Client: The target is a PH domain-containing protein from Euteleosteomorpha, and the binder is a minibinder of 69 residues.
Target sequence: MKLNERSVAHYATCDSPPDKTGFLFKKGERNTAYHRRWFVLKGNMLFYFEDRDSREPIGVIVLEGCTVELCDSVEEFAFAIKFDCAKSRVYKLVAESQASMESWVKALSRASFDYMRLVVKELERQLEEIQEAAGGRWRWAAGKAQTIPA
Starting binder sequence: SLKERLEKIEEILEEIRKEFFEQMYINFRLAQSNPEFAEIFGSPRYKRLPAEVYDKITRLGSFVKEALQ

Predicted starting complex, target first:
Amino acid sequence: MKLNERSVAHYATCDSPPDKTGFLFKKGERNTAYHRRWFVLKGNMLFYFEDRDSREPIGVIVLEGCTVELCDSVEEFAFAIKFDCAKSRVYKLVAESQASMESWVKALSRASFDYMRLVVKELERQLEEIQEAAGGRWRWAAGKAQTIPA
Amino acid sequence: SLKERLEKIEEILEEIRKEFFEQMYINFRLAQSNPEFAEIFGSPRYKRLPAEVYDKITRLGSFVKEALQ
Repeated sequence: MKLNERSVAHYATCDSPPDKTGFLFKKGERNTAYHRRWFVLKGNMLFYFEDRDSREPIGVIVLEGCTVELCDSVEEFAFAIKFDCAKSRVYKLVAESQASMESWVKALSRASFDYMRLVVKELERQLEEIQEAAGGRWRWAAGKAQTIPA
Repeated sequence: SLKERLEKIEEILEEIRKEFFEQMYINFRLAQSNPEFAEIFGSPRYKRLPAEVYDKITRLGSFVKEALQ
């Protein structure tokens, strides 16, 4: 998803620390040549700049409703960010090494509320397991036999 | 032990809770300063999912905290 450059410049340069930064090669919008871009991951937003010293980002990718997949392409260390919506958007990226590619794919895959939901769902499953092991007869807390809302 | 398992779950929940509120704060600041972000974060998709995560973090956090008392 593309945003207005003015709208992304303020956040991309503000005081919040980035989660990950680095160079990646990005394929142009019309499936043209790859261009080397400086990437800045902040929360669920992936900003990219023409250069490390650029004061305004070229664009932003909001990492919701997407998957990160390895590419079957001629370029080594290629991966893509694919969006699930109609007119699926695809961003093709190439890292400088296998380690860089793996690190980026991991960071981008974890950058969403969908990921947080999956983690919390797994913790819920673990709590249910603990409760079952403890006999499965009550809610936790001494003296508090509370009714769970239906 | 059950206590140790509960303490680990509490630790991970607190990490997720911290990350969640940091992201919500960022989204709020962007929406306050920029109409394009306000439109995106105000859409049903971007409102419903954070609400689901918040509800679950809160309910599980309360449960684990009480269980550890």
How does the starting design sit?

Consultant: Every structure and every binding outcome we discuss is calculated by a model; none is a laboratory measurement. In the predicted pose, the binder's long helix 1 runs along a target helix: its Ile9, Ile12 and Leu13 meet target Leu123, and Phe20 meets target Phe113 and Met116. Further along, binder Leu30 reaches target Tyr11 and Met45, near where short helix 2 places Phe37. Helix 3 adds Leu49 and Pro50 against target Phe113, and salt bridges from Glu52 to target Arg117 and from Lys56 to target Glu124.

Client: Trial 1 puts leucine in place of Phe37, in helix 2. What happens?

Consultant: It is more likely to bind, by the model, and becomes the parent. Phe37 packs against target Leu3, Val8 and Met45; Leu37 only lightly meets Val8, Met45 and Val62. Elsewhere, binder Ile16 gains target Val120 and Ser33 gains Asn4. The contacts at position 37 don't explain the gain.

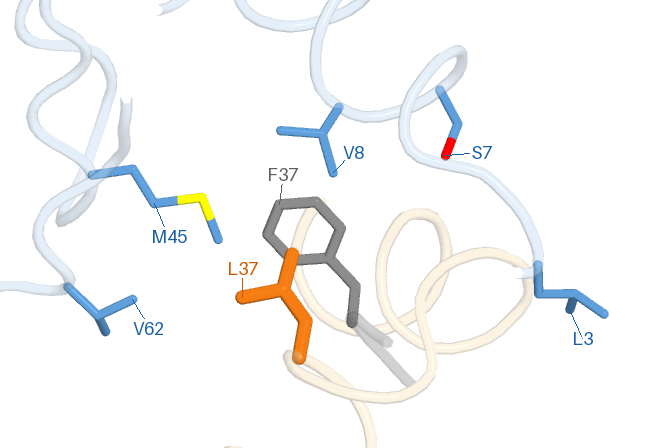
Close-up of leucine in place of Phe37 near target Leu3, Ser7, Val8, Met45 and Val62, with the old side chain gray, the new one orange and the target's residues blue. Throughout, dashed lines are the polar contacts of just the one model drawn; the text goes by what most predictions agree on, which may be fewer bonds.

Client: Trial 2 puts phenylalanine in place of Leu30, near the end of helix 1.

Consultant: By the model, it is about as likely to bind as the parent, which stays. Both side chains pack on target Val8, Tyr11 and Met45. Presumably this greasy patch accepts either an aliphatic or an aromatic group.

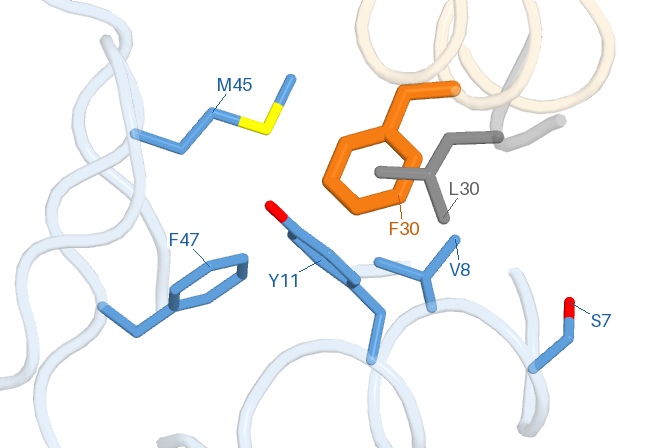
Close-up of phenylalanine in place of Leu30, with target Ser7, Val8, Tyr11, Met45 and Phe47.

Client: Trial 3 is leucine in place of Ile12, mid-helix 1.

Consultant: No real change in the likelihood of binding, by the model, so the parent stands. Either residue packs on target Leu123, as one might expect of two side chains so alike in size and greasiness.

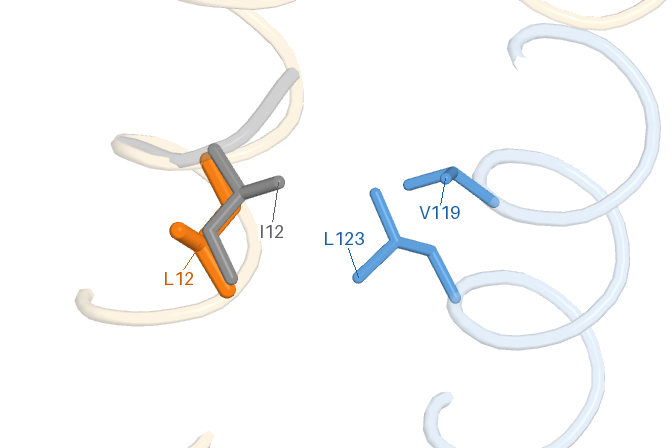
Close-up of leucine in place of Ile12, with target Val119 and Leu123.

Client: Trial 4 pairs isoleucine in place of Leu2, at the start of helix 1, with tryptophan in place of Phe41, in helix 2.

Consultant: The pair is as likely to bind as the parent, by the model, and is not carried forward. Ile2 keeps target Ile130 but gives up Ala134; Trp41 keeps Met45 but gives up Val62. Binder Asn34 gains a hydrogen bond to target Ser7. Gains and losses may simply offset each other.

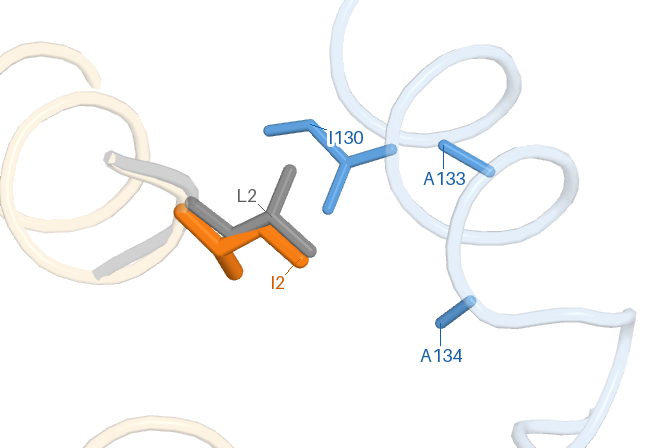
Close-up of isoleucine in place of Leu2, with target Ile130, Ala133 and Ala134.

Client: Trial 5 has four substitutions: tryptophan in place of Phe20 (helix 1), isoleucine in place of Phe41 (helix 2), and, in helix 3, asparagine in place of Pro50 and valine in place of Leu60.

Consultant: Together they leave binding about equally likely, by the model; the parent remains. Trp20 still packs on target Phe113 and Met116, and Asn50 on Phe113. Ile41 loses its steady contacts, while Val60 trades Val120 for Trp140 and keeps Glu124 and Leu127. Because most of the greasy contact survives, a level result seems reasonable.

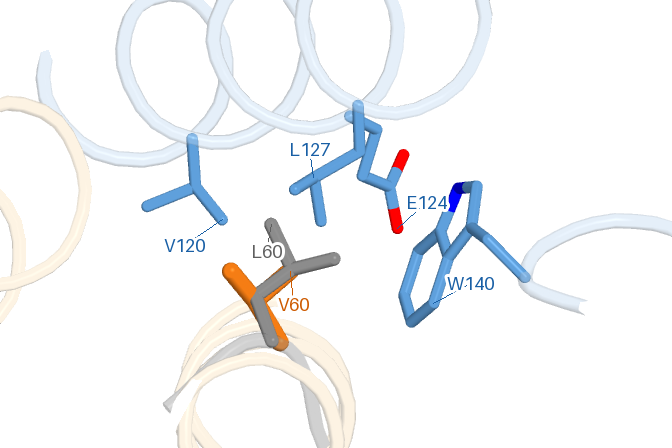
Close-up of valine in place of Leu60, with target Val120, Glu124, Leu127 and Trp140.

Client: Trial 6 puts phenylalanine in place of Arg5, early in helix 1.

Consultant: It is neither more nor less likely to bind, by the model, and the parent holds. Arg5 has a salt bridge with target Glu129 and packs on Ile130; Phe5 keeps only the Ile130 contact. Perhaps the salt bridge, at this spot, adds little.

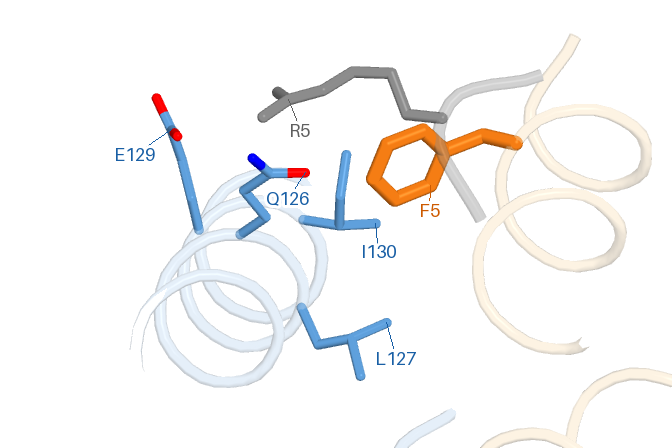
Close-up of phenylalanine in place of Arg5, with target Gln126, Leu127, Glu129 and Ile130.

Client: Trial 7 puts arginine in place of Ile9, a turn further along helix 1.

Consultant: Again about equally likely to bind, by the model, with the parent unchanged. Arg9 still packs on target Leu123 and Leu127 and adds a hydrogen bond to Gln126, though Arg5 loses its salt bridge with Glu129. Arginine's long carbon chain probably lets it stand in for a greasy residue here.

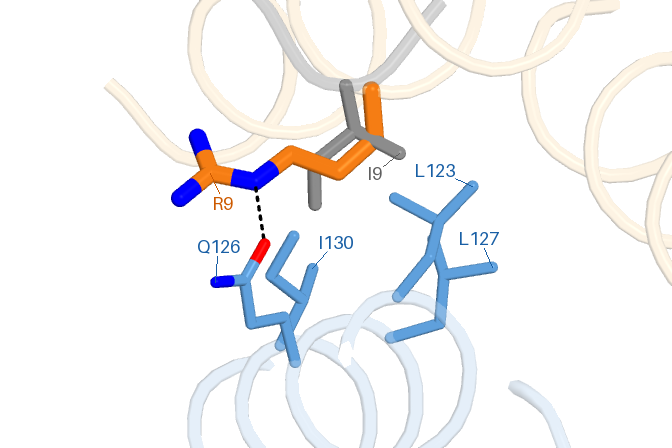
Close-up of arginine in place of Ile9, with target Leu123, Gln126, Leu127 and Ile130.

Client: Trial 8 combines leucine in place of Phe21, in helix 1, with serine in place of Asn34, in the loop after it.

Consultant: By the model, the likelihood of binding hardly moves, and the parent stays. Position 21 has no steady target contact before or after. At 34, both residues lie only lightly against target Asn4 and Val8, so little is at stake.

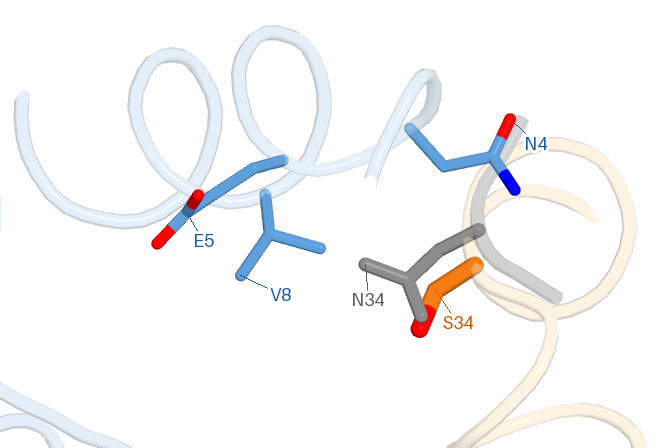
Close-up of serine in place of Asn34, with target Asn4, Glu5 and Val8.

Client: Trial 9 puts phenylalanine in place of both Tyr46 and Leu49, in helix 3.

Consultant: This pair is more likely to bind, by the model, and both substitutions enter the parent. Tyr46 gives up a hydrogen bond to the backbone of target Glu64, but Phe46 packs on Phe113 as well as Glu64. Phe49 keeps Phe113, Asp114 and Arg117. Added aromatic surface beside Phe113 may help, though the two aren't tested apart.

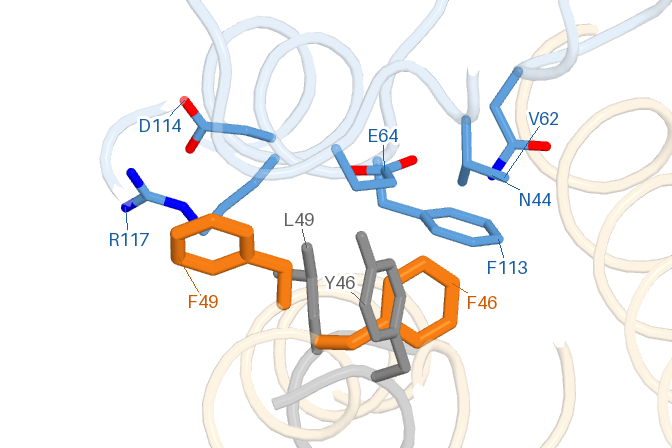
Close-up of phenylalanine in place of Tyr46 and Leu49, with target Asn44, Val62, Glu64, Phe113, Asp114 and Arg117.

Client: Trial 10 stays in helix 3: valine in place of Pro50 and glutamate in place of Phe63.

Consultant: The new version is more likely to bind than the parent, by the model, and replaces it. Val50 keeps the contact with target Phe113. Phe63 packs on Arg139 and Trp140, whereas Glu63 packs on Leu127. The contacts don't explain the gain, nor say which substitution earns it.

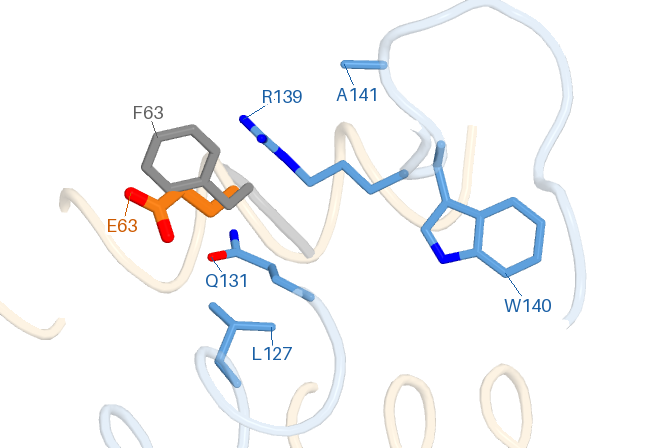
Close-up of glutamate in place of Phe63, with target Leu127, Gln131, Arg139, Trp140 and Ala141.

Client: Trial 11 puts arginine in place of Phe46 and tyrosine in place of Leu68, near the end of helix 3.

Consultant: It is less likely to bind, by the model, so the parent stays. Arg46 still packs on target Glu64 and Phe113 and even forms a salt bridge with Glu64. Position 68 has no steady contact either way. Charge may suit the side of Phe113 less well than an aromatic ring, but the pair leaves that open.

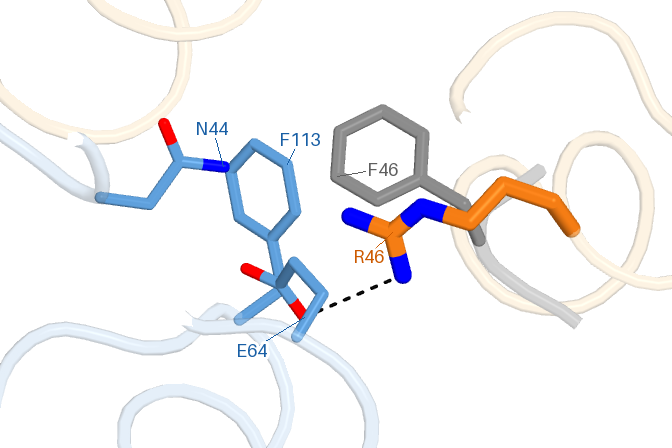
Close-up of arginine in place of Phe46, with target Asn44, Glu64 and Phe113.

Client: Trial 12 has methionine in place of Ile9, in helix 1, and asparagine in place of Arg59, in helix 3.

Consultant: The model sees no meaningful difference in the likelihood of binding, and the parent is kept. Met9 holds target Leu123 and Gln126 and adds Leu127, as a long, greasy side chain plausibly can. Asn59 loses a salt bridge with Glu124, at no visible cost overall.

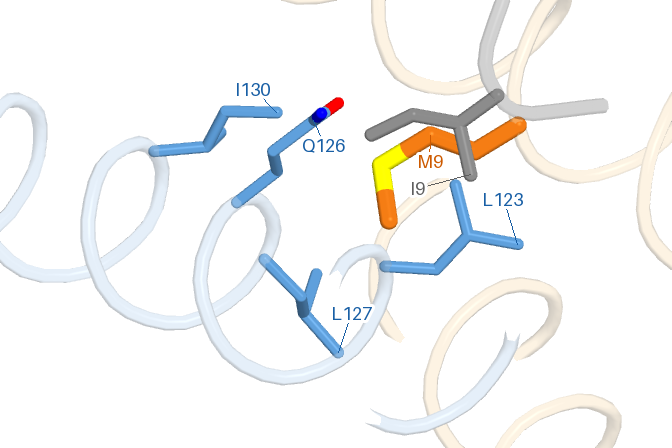
Close-up of methionine in place of Ile9, with target Leu123, Gln126, Leu127 and Ile130.

Client: Trial 13 makes four substitutions: proline in place of Leu13 (helix 1), valine in place of Asn34 (loop), and asparagine in place of Glu52 and serine in place of Arg59 (both helix 3).

Consultant: It is far less likely to bind, by the model, and the parent stands. In the parent, Leu13 packs on target Leu123, Asn34 on Val8, and Glu52 and Arg59 form salt bridges with Arg117 and Glu124. The variant has no trustworthy predicted placement, so its contacts can't be read. Proline, which disrupts helices, is a natural suspect, but nothing isolates it.

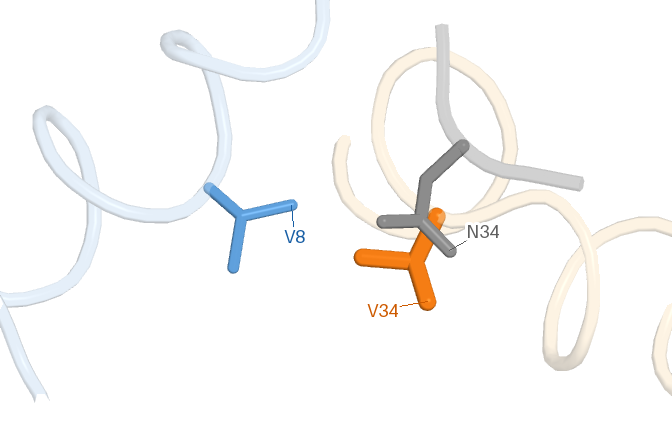
Close-up of valine in place of Asn34, with target Val8 and the variant laid onto the earlier design's pose.

Client: Trial 14 has phenylalanine in place of Arg5 and valine in place of Arg29 (both helix 1), proline in place of Asn34 (loop) and valine in place of Arg45 (helix 3).

Consultant: The four together are less likely to bind, by the model, and the parent remains. Phe5 keeps target Ile130 but not the salt bridge with Glu129, Pro34 packs on Asn4 and Val8, and Val45 loses light contacts. Position 29 touches nothing steadily. The whole pose shifts, and the contacts don't single out a cause.

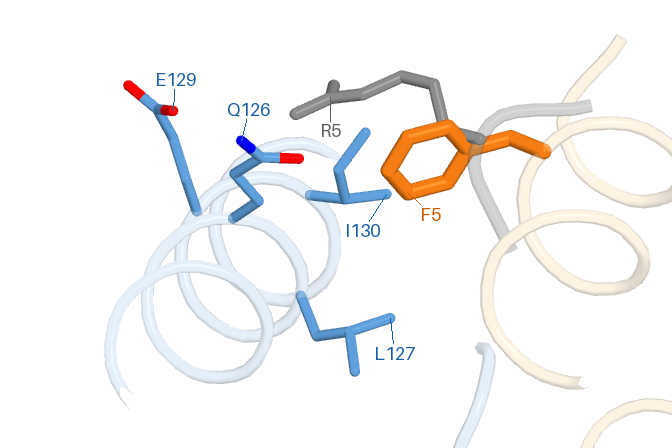
Close-up of phenylalanine in place of Arg5, with target Gln126, Leu127, Glu129 and Ile130.

Client: Trial 15 is isoleucine in place of Leu60, in helix 3.

Consultant: On a par with the parent for likelihood of binding, by the model, and not adopted. Leu60 packs on target Glu124; Ile60 packs on Leu123, Glu124 and Leu127, while binder Ile57 loses Val120. The two side chains are similar enough that a tie is unsurprising.

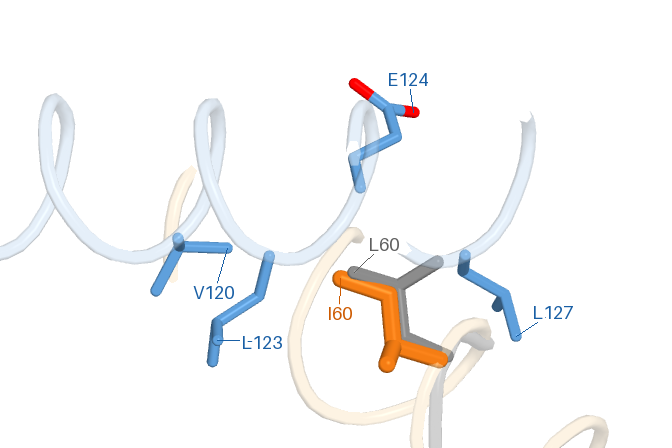
Close-up of isoleucine in place of Leu60, with target Val120, Leu123, Glu124 and Leu127.

Client: Trial 16 puts proline in place of Phe41 (helix 2) and, in helix 3, lysine in place of Phe49, glutamine in place of Arg59 and glutamine in place of Val64.

Consultant: By the model, this is far less likely to bind, and the parent is untouched. All four positions lose their steady contacts: 41 with target Val62, 49 with Asp114 and Arg117, 59 with Glu124, and 64 with Leu127. The pose shifts too. Lysine near positively charged Arg117 is probably unwelcome, but the blame can't be divided.

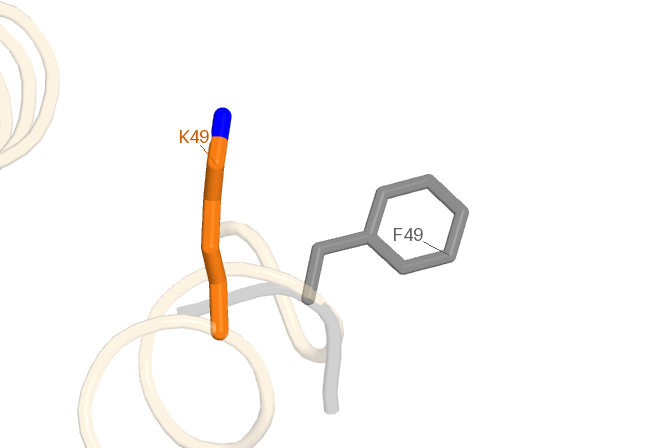
Close-up of lysine in place of Phe49, with the old binder laid onto the new pose and no target residue close enough to be drawn.

Client: Trial 17 has tryptophan in place of Glu19 and leucine in place of Gln23 (helix 1), tyrosine in place of Asn34 (loop) and phenylalanine in place of Val64 (helix 3).

Consultant: Far less likely to bind, by the model; the parent stays. Yet Trp19 packs on target Arg110, Ala111, Tyr115 and Met116, Leu23 keeps Gly43, Asn44 and Phe113, and Tyr34 gains a hydrogen bond to Ser7. Phe64 only lightly meets Leu127. The added bulk may fit poorly overall, though the contacts don't prove it.

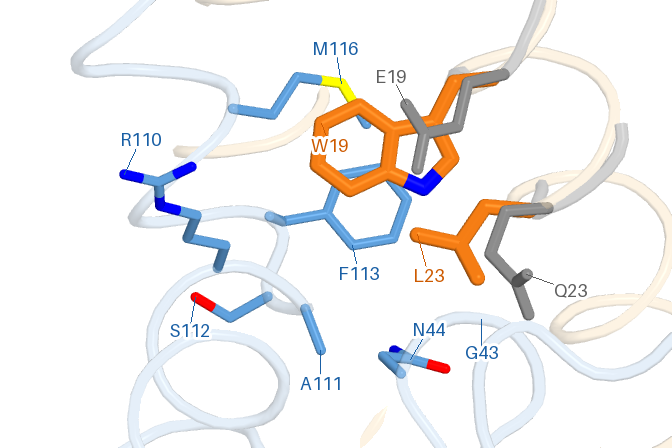
Close-up of tryptophan in place of Glu19 and leucine in place of Gln23, with target Gly43, Asn44, Arg110, Ala111, Ser112, Phe113 and Met116.

Client: Trial 18 has asparagine in place of Gln23 and threonine in place of Ser33 (helix 1), serine in place of Asn34 (loop) and alanine in place of Glu66 (helix 3).

Consultant: The set is more likely to bind, by the model, and all four join the parent. Asn23 keeps target Gly43 and Phe113 but drops Asn44. Thr33 still packs on Asn4, now with a hydrogen bond from its backbone. Ser34 touches Asn4 and Val8 lightly, and Ala66 gives up Ala141. Binder Glu52 loses its salt bridge with Arg117, so the gain has no simple explanation, and no one substitution can claim it.

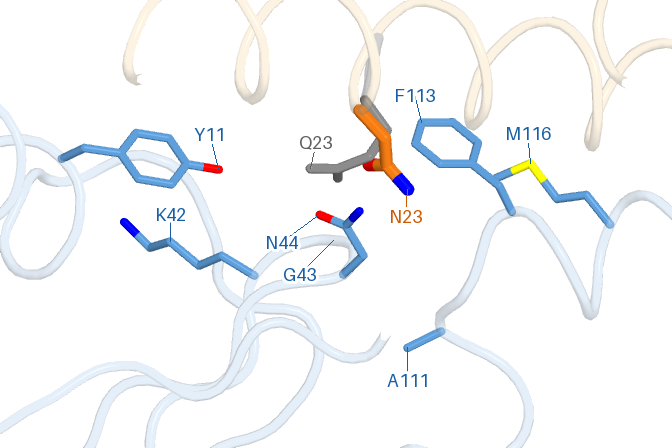
Close-up of asparagine in place of Gln23, with target Tyr11, Lys42, Gly43, Asn44, Ala111, Phe113 and Met116.

Client: Trial 19 puts tyrosine in place of Arg5 and lysine in place of Leu30, both in helix 1.

Consultant: It is far less likely to bind, by the model, and the parent stands. Tyr5 keeps target Ile130 but loses the salt bridge with Glu129. Lys30 leaves Tyr11 and Met45 for Thr67, and the pose shifts. A charged side chain probably suits that greasy patch badly, though the two substitutions are tested only together.

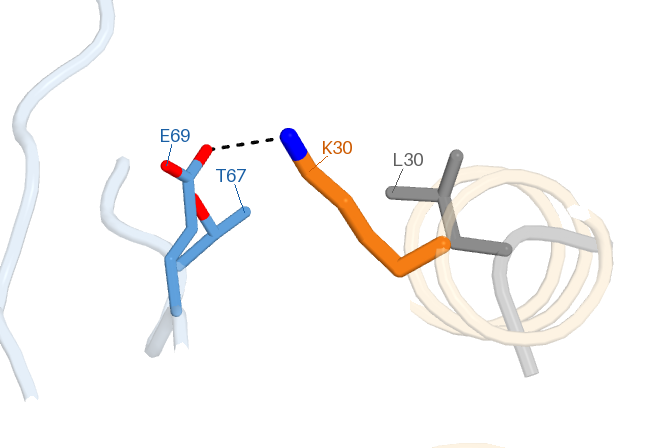
Close-up of lysine in place of Leu30, with target Thr67 and Glu69 and the old binder laid onto the new pose.

Client: Which design ends up best?

Consultant: The parent from trial 18, which is far more likely to bind than the starting design, by the model. It carries Leu37, Phe46, Phe49, Val50, Glu63, Asn23, Thr33, Ser34 and Ala66. Whether it binds in reality is unknown.
Final binder sequence: SLKERLEKIEEILEEIRKEFFENMYINFRLAQTSPELAEIFGSPRFKRFVAEVYDKITRLGSEVKAALQ

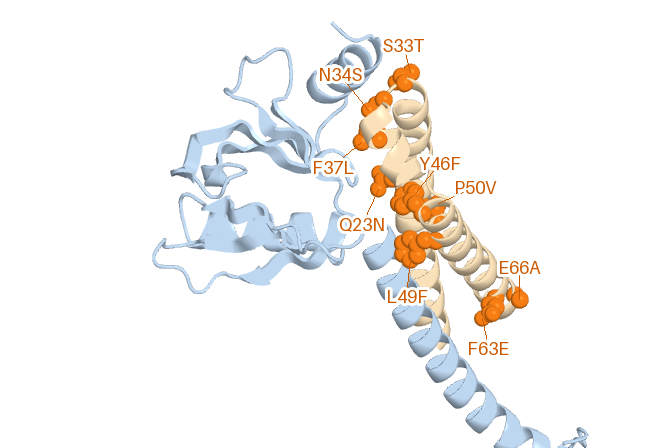
The whole final complex, with the target pale blue, the binder pale orange and the side chains that differ from the start shown as orange spheres.

Client: So what does this target want from a binder?

Consultant: The predictions favor a greasy stripe along helix 1. Positions 12 and 13 meet target Leu123, and 16 and 20 continue toward Met116 and Phe113. Leucine serves as well as isoleucine at 12, and position 9 tolerates even arginine or methionine. Position 30 wants a greasy residue against Tyr11 and Met45; leucine and phenylalanine do equally well, while lysine appears only in a much weaker pair.

In helix 3, phenylalanine at 46 and 49 and valine at 50 surround target Phe113 in the best design, and position 60 accepts leucine or isoleucine. Leucine at 37 is the one gain that a single substitution accounts for. Small or modest polar residues at 23, 33 and 34 belong to the best design, but their separate shares are unknown.

The salt bridges look less decisive: losing the one from Arg5 alone costs nothing visible, and the one from Glu52 is absent from the best design. What to avoid, with less certainty because these changes come in groups, is proline within the helices, charge at 30, 46 or 49, and extra bulk at 19 or 34, even where it brings new contacts.